The target was a yippee-like protein from Euteleostomi: MVKMTKSKTFQAYLPSCHRTYSCIHCRAHLANHDELISKSFQGSQGRAYLFNSVVNVGCGPAEERVLLTGLHAVADIYCETCKTTLGWKYEHAFESSQKYKEGKFIIELAHMIKDNGWE

The starting design was an 81-residue minibinder: QSELEKNFKSLVELVEDAIKNGKSEKEILKEIVKKIKSFAKKSKSKEEMINFYSLLDAMTGKPFSEQISIIKENYRIYKNQ

Co-folded model of the target and the binder:
């Protein structure tokens, strides 16, 4: 398995037999469909998906925000390759009922395309 | 008719009935949030629970009209499955 570690120009690839979501601007792989948790999110530009894990994604600084589900620390995320904004990461959830989101990533559909392994 | 479709339909009906009865946006939002939390707590699956909690996160900080649009869009999505 090839993963991004700390290289500035490194680009990780998902296995070609998996259904993948890619950055719509630069086609960098972002997530395997098997990592999709939920389709019920909304971002600033429309629909968004919650993923258990992602690749080729950088995080900004975490900021505390009061959501309708309680206090969270969230960080904006971006495509590491082309720097387009993608969504956010849940860094911490202070309510026990919301702990399932910790370490999980929201990517807006407007920034993704179904790329590989579909059908 | 899926459980998610039924629950979203009831949210849309709650909103429409509350508007018809002259309730304020603040009152309607309070009722919606309470109902969505109840659906999440009563959900029979982890996927269903996640969908309802994520709906609350999507609604956070939005104007009332956008909050209602988010609910109606989800109803449309699950109605067409």
């Amino acid at each position: 398995m090839v993963k991004m570690t700390k290289s500035k120009t490194f680009q990780a690839y998902l296995p070609s037999c998996h259904r993948t979501y890619s950055c719509i601007h630069c086609r960098a792989h972002l997530a395997n469909h098997d990592e999709l948790i939920s389709k019920s999110f909304q971002g600033s530009q429309g629909r968004a998906y919650l993923f258990n894990s992602v690749v080729n994604v950088g995080c900004g600084p975490a900021e505390e925000r009061v959501l309708l589900t309680g206090l969270h620390a969230v960080a904006d995320i971006y495509c590491e390759t082309c720097k387009t904004t993608l969504g956010w990461k849940y860094e911490h959830a202070f309510e026990s009922s919301q702990k399932y989101k910790e370490g999980k990533f929201i990517i807006e559909l407007a920034h993704m395309i179904k790329d590989n392994g579909w059908e | 008719q899926s459980e998610l479709e039924k629950n979203f339909k009831s949210l849309v009906e709650l909103v429409e009935d509350a508007i018809k009865n002259g309730k304020s946006e603040k009152e309607i939002l309070k009722e919606i949030v309470k109902k969505i939390k109840s659906f999440a707590k009563k959900s029979k699956s982890k996927e269903e629970m996640i969908n309802f909690y994520s709906l609350l996160d999507a609604m956070t900080g939005k104007p009332f009209s956008e909050q209602i649009s988010i609910i109606k869009e989800n109803y449309r999505i699950y109605k067409n499955q």

Let's begin with the site. On one side, the target offered a strand running through S38 into a loop carrying S40, F41 and Q42. On the other lay a loop with L67, L68 and T69, alongside Y90 and a short helix bearing Q98, Y100 and K101. The binder reached across these mainly with its third helix. None of these binders was made or tested, so every structure and binding effect here is a prediction.

## Candidate 1

The first mutation was Y53H, in helix 3, where the tyrosine had rested against the target's T69, Q98 and Y100. Predicted binding grew stronger, and this became the current lead. Histidine stayed against T69 and Q98 and added hydrogen bonds to Q98 and Y100. A compact ring with polar nitrogens probably suited these neighbours better.

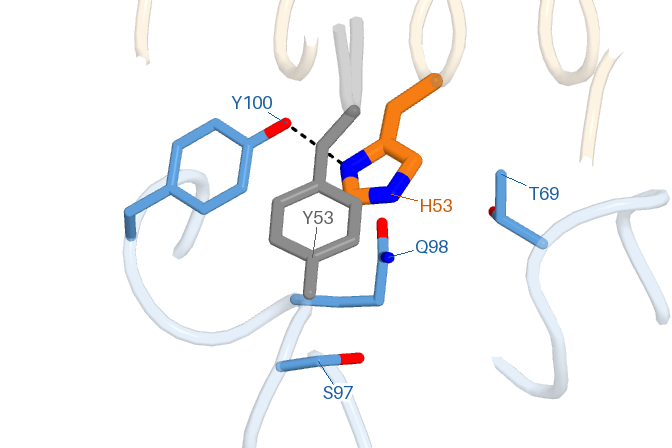
Y53H beside target T69, Q98 and Y100, with the old side chain gray, the new one orange and target residues blue. These views use one predicted model apiece and draw its polar contacts as dashes; a bond that most other predictions lack is treated as absent in the text.

## Candidate 2

Next came M49I, N51E and D57E, all in helix 3. M49 had touched target Y100, N51 had bonded to the S40 backbone, and D57 had hydrogen-bonded to T69 and Y90 and formed a salt bridge with K101. Modelled binding was sharply reduced, so the lead stood. I49 lost its contact, but both glutamates kept their polar partners. The longer E57 may have crowded its site, though we cannot single it out.

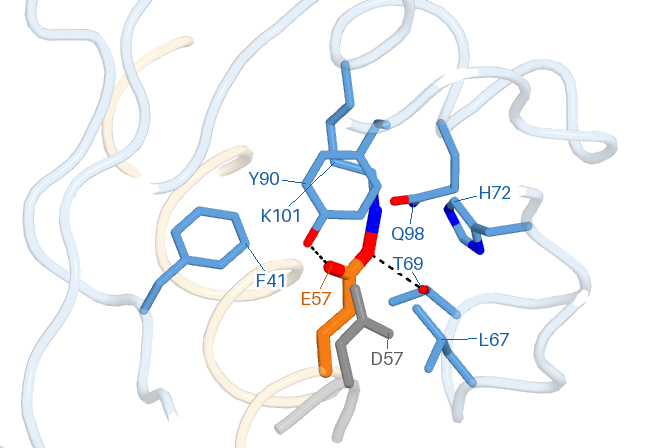
D57E among target T69, Y90 and K101.

## Candidate 3

N51K, L55A and A58Q changed residues facing the target's S40 backbone, Q42 and G43, with L55 only grazing Q42. Predicted affinity fell steeply, and the candidate was dropped. It had no reliable bound pose, leaving no contacts to explain why.

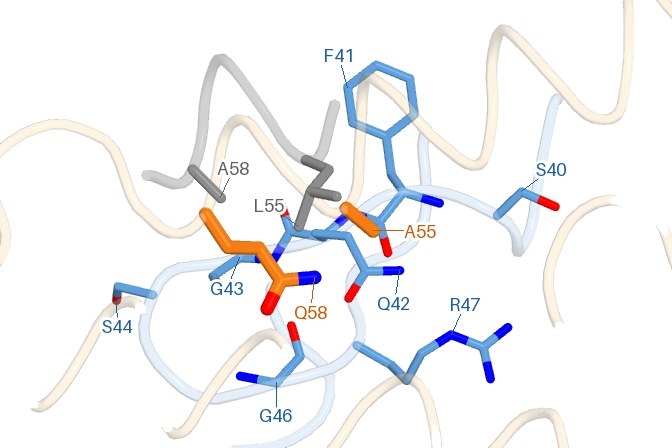
A58Q and L55A, laid onto the earlier pose, near target Q42 and G43.

## Candidate 4

Here N51H was paired with T60S. N51 had bonded to the target's S40 backbone, while T60, in the loop after helix 3, had touched L67 and bonded to the L68 backbone. Relative to the current lead, the pair strengthened the predicted association, and both were kept. Those contacts survived, and H51 also leaned on S40. That added surface may have helped, as may serine's smaller size.

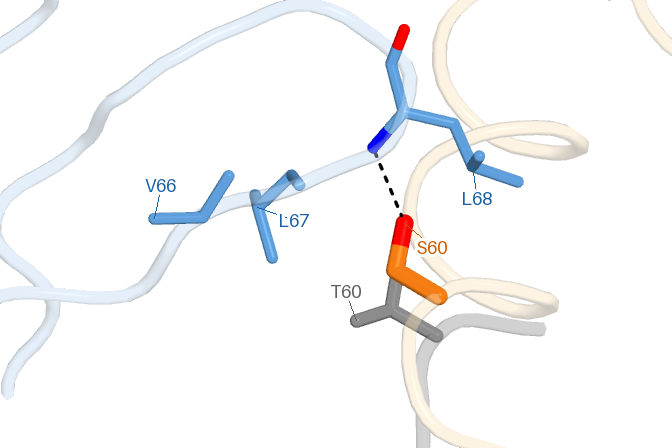
T60S beside target L67 and L68.

## Candidate 5

I50V shortened a helix 3 side chain that had lain against target S38, F41 and Y100. With valine, engagement was expected to be roughly preserved, and the lead kept isoleucine. Only S38 slipped out of its reach, suggesting that the smaller hydrophobic residue covered what mattered.

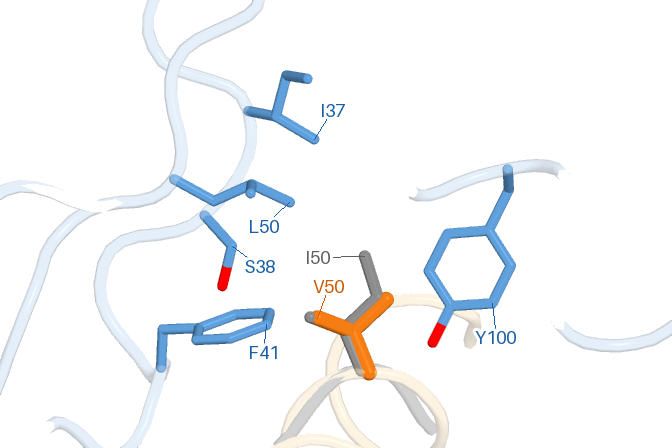
I50V near target S38, F41 and Y100.

## Candidate 6

This candidate combined E31I, H51Q and S54Q. E31, in helix 2, had no lasting contact, H51 had met target S40, and S54 had touched F41 and bonded to the Q42 backbone. The strength of binding grew in the prediction, and all three entered the lead.

The pose shifted. Q51 bonded to the target's K39 backbone, and Q54 to S38 and the A48 backbone, while I31 made no steady contact. Target F41 now nestled among the binder's L4, F8, Q51, F52, L55 and Y78. Glutamine's reach and its ability to donate and accept hydrogen bonds plausibly supported this arrangement, which would shelter an aromatic ring from water.

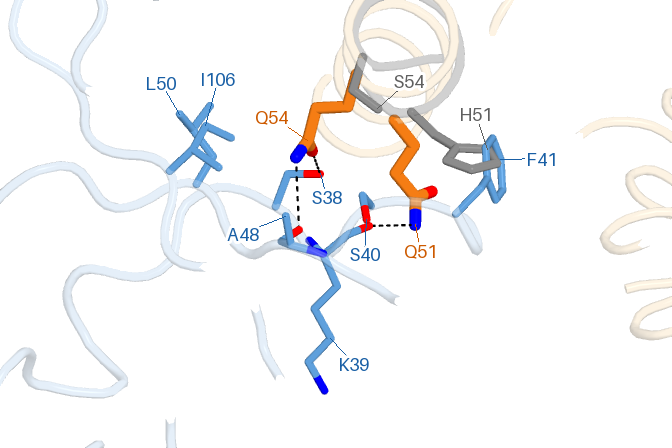
S54Q and H51Q beside target S38, K39, F41 and A48.

## Candidate 7

L29K altered a helix 2 residue that just brushed target L68, and Y78I replaced a helix 4 ring lying against F41. Computed binding was reduced, and neither was kept. K29 still only brushed L68, but I78, L4 and F8 all lost F41. The pocket around that ring had probably opened.

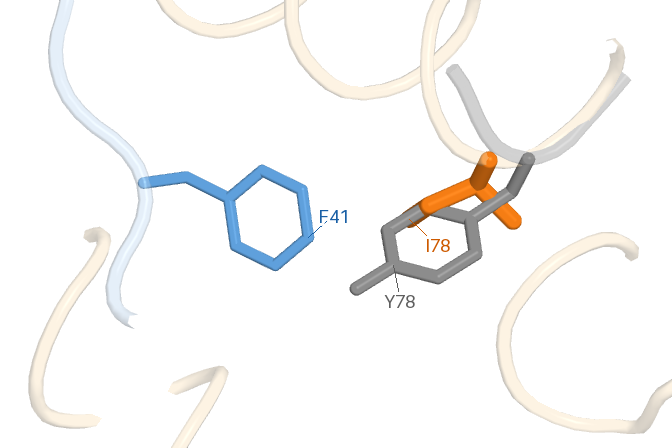
Y78I near target F41, with the old binder laid onto the new pose.

## Candidate 8

Then came L29F, I50R and Q54H. L29 had skimmed target L68, I50 had touched S38 and Y100, and Q54 had bonded to S38 and the A48 backbone. Predicted affinity dropped a long way, leaving the lead in place. F29 met L68, R50 kept Y100, and H54 bonded to S38 and Y100. However, the pose shifted, the A48 bond vanished, and the binder's L4 and F8 left F41. The new contacts apparently could not compensate.

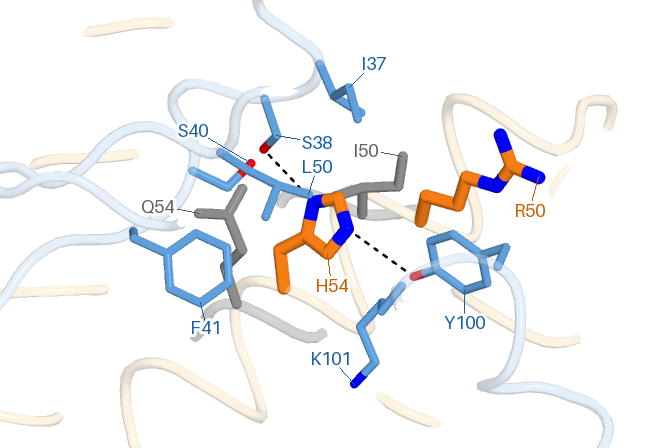
Q54H and I50R near target S38, F41 and Y100.

## Candidate 9

H53F, S60Q and N74Q each replaced a hydrogen-bonding residue, whose respective target partners were Y100, the L68 backbone and the Q42 backbone. Together they greatly weakened the predicted association and were discarded. No dependable pose emerged. Phenylalanine could not have made histidine's bond, but the cause remained unresolved.

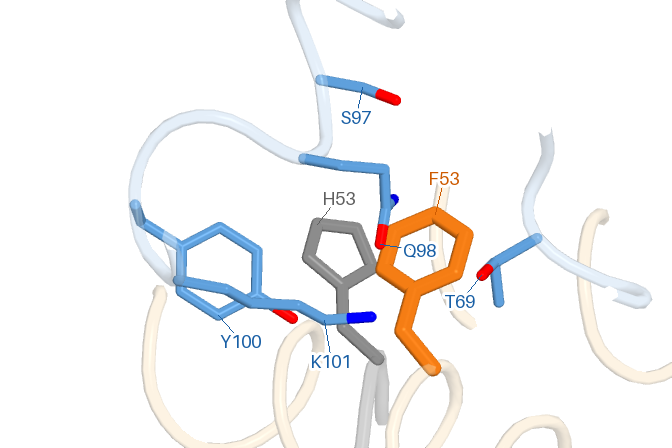
H53F near target Q98 and Y100.

## Candidate 10

S60W came with E66S. S60 had touched target L67 and bonded to the L68 backbone, and E66, in helix 4, had bonded to S44. Engagement was expected to be severely impaired, so the lead stayed. Tryptophan lay against target R65 and L67 without the backbone bond, and S66 lost S44. Extra bulk seemed a poor exchange for those polar anchors.

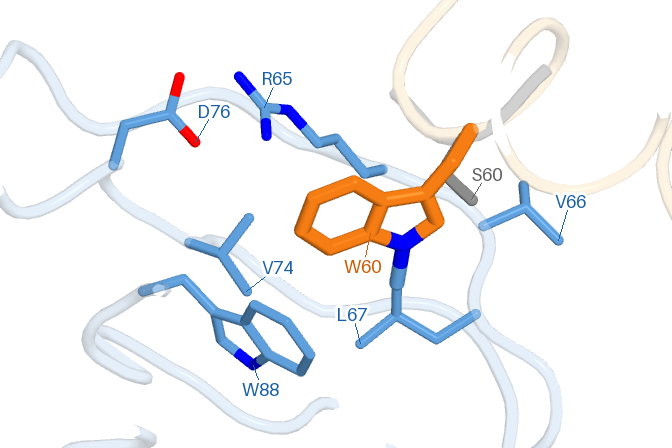
S60W near target R65 and L67, with the old binder laid onto the new pose.

## Candidate 11

L55I and I77L swapped isomers at positions touching target F41 and Q42, respectively. Predicted binding strength shrank, and both were set aside. L77 merely grazed target R47, while I55, L4, F8 and Q51 all lost F41. Isoleucine branches closer to the backbone than leucine, so shape may have mattered even with hydrophobicity unchanged.

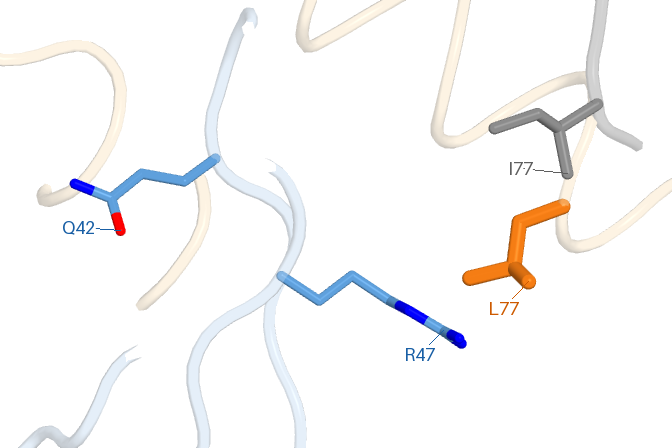
I77L near target Q42 and R47.

## Candidate 12

Now consider L29M, F52M and Q54E. L29 had lightly touched target L68, F52 had pressed against F41, and Q54 had bonded to S38 and the A48 backbone. Binding in the model was greatly reduced, and the lead held. Neither methionine made steady contact, and E54 turned to target Y90. Glutamate lacks glutamine's amide donor, which could explain the lost bonds, while losing F52 probably loosened the F41 pocket.

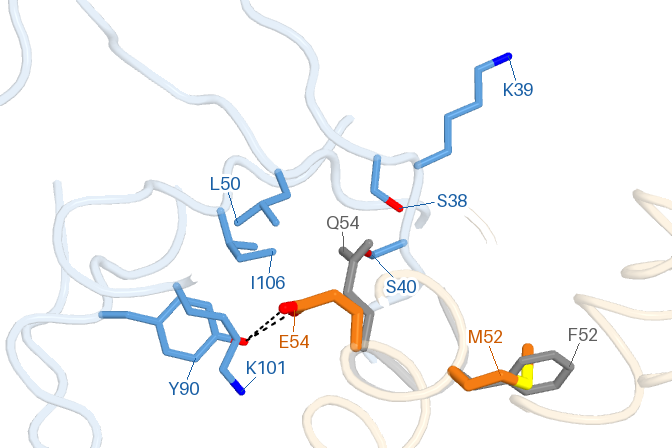
Q54E and F52M near target S38, S40 and Y90.

## Candidate 13

H53F was paired with S60T, at residues that had bonded to target Y100 and the L68 backbone. Predicted affinity went down, and the pair was not adopted. T60 kept serine's contacts. F53 spread over T69, S97, Q98 and Y100 without a hydrogen bond, and the pose shifted, taking the binder's L4 and F8 off F41. As the first candidate suggested, this spot seemed to prefer histidine to a larger ring.

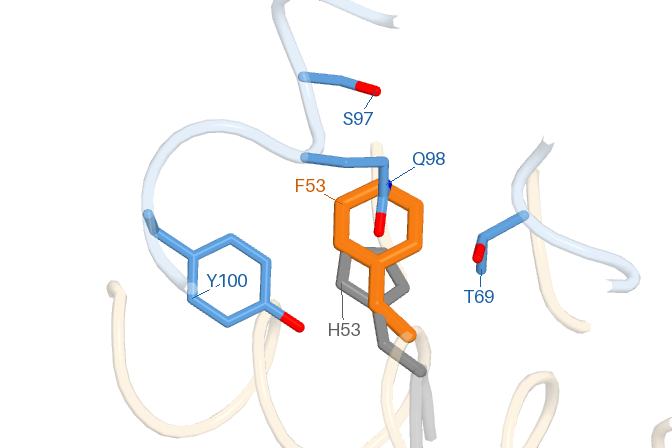
F53 replacing H53 beside target T69, S97, Q98 and Y100.

## Candidate 14

M49Y and Y78E changed a residue now only skimming target Y100 and one resting on F41. Against the current lead, they weakened the computed association substantially and went no further. Y49 bonded to the target's S97 backbone, but E78 left F41, and the binder's H53 and Q54 lost their hydrogen bonds. A charge was probably a poor substitute for an aromatic wall of the pocket.

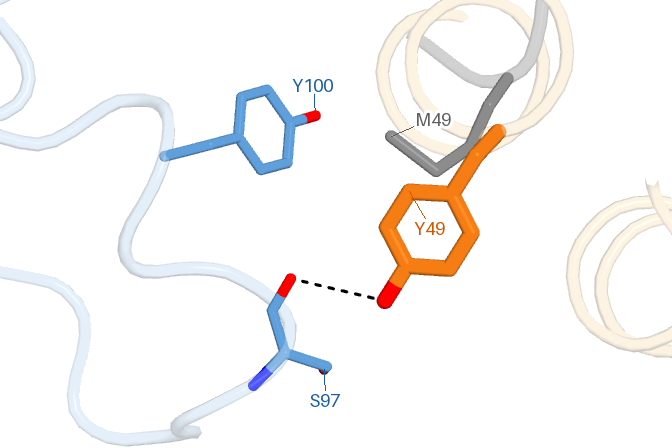
M49Y beside target S97 and Y100.

## Candidate 15

L29W, E47D and Q54R replaced a glancing contact with target L68, a contact with S38, and the bonds to S38 and A48. Engagement was predicted to be badly impaired, and the lead remained. The binder took a different pose, with D47 near the target's E80 and K83, R54 near K89 and F105, and W29 making no steady contact. Arginine may have been too long for glutamine's place, and both new charges sat near like charges.

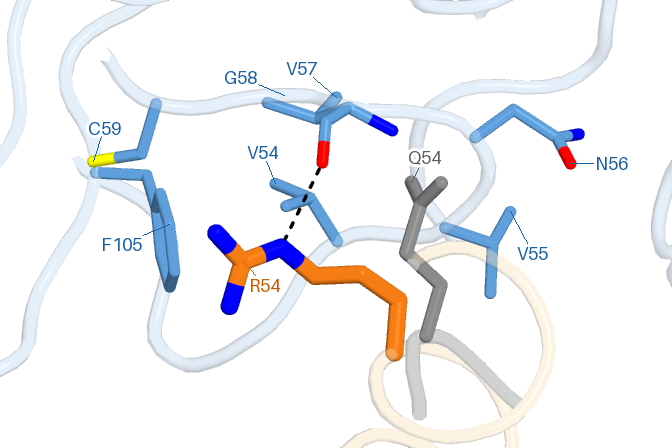
Q54R near target V57 and F105, with the old binder laid onto the new pose.

## Candidate 16

Here we had Q51R and D57H. Q51 had touched target F41 and bonded to the K39 backbone, and D57 had linked T69, Y90 and K101. Expected binding strength shrank drastically, and neither was retained. No trustworthy pose was found. Removing the negative charge opposite K101 was a plausible cause, although arginine might also have contributed.

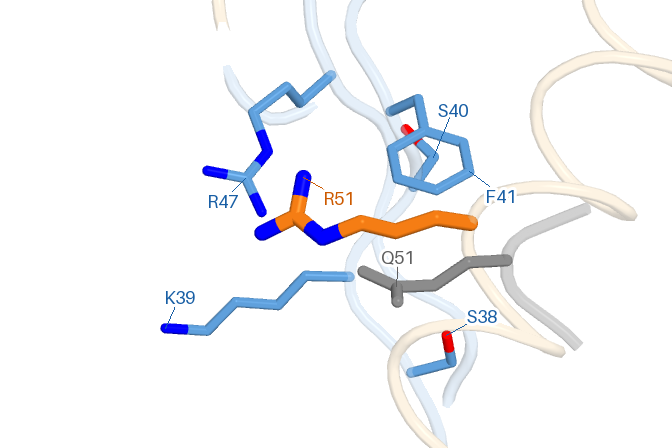
Q51R, laid onto the earlier pose, near target K39 and F41.

## Candidate 17

K37D reversed the charge of a helix 2 residue that had bonded to the target's L68 backbone. Predicted binding was about unchanged, and the lead kept lysine. Aspartate made no lasting contact, so that bond probably contributed little.

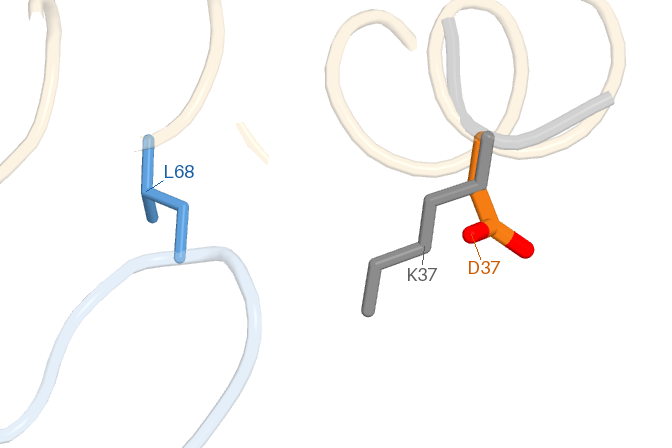
K37D near target L68.

## What the predictions favored

The best design overall was candidate 6: QSELEKNFKSLVELVEDAIKNGKSEKEILKIIVKKIKSFAKKSKSKEEMIQFHQLLDAMSGKPFSEQISIIKENYRIYKNQ

It differed from the start by E31I, N51Q, Y53H, S54Q and T60S, and its predicted binding was far stronger, with a confidently modelled interface.

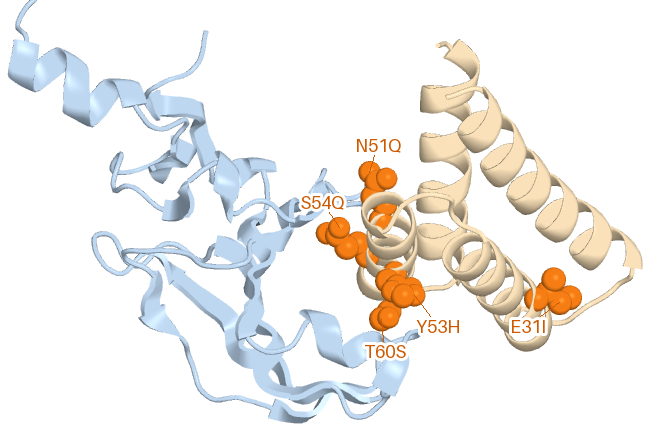
The final complex, with the target pale blue, the binder pale orange and side chains that differ from the start as orange spheres.

So what did this target want? The predictions favored a hydrophobic, largely aromatic pocket for its F41, built from the binder's L4, F8, F52, L55 and Y78. Beside it, they favored neutral glutamines at binder positions 51 and 54, bonding to target S38 and the K39 and A48 backbones. Across the site, they favored histidine at 53 for Y100, aspartate at 57 for T69, Y90 and K101, and a small hydroxyl side chain at 60 for the L68 backbone. Binder helix 4 held the target's Q42 to S44 loop through E66, I70, N74 and I77.

Position 50 tolerated a smaller hydrophobic residue, and position 37 a charge reversal. The changes to avoid, inferred mostly from mutations made in groups, were charges at binder positions 51 and 54, replacement of H53 or D57, bulk at 60, and anything that opened the pocket around target F41.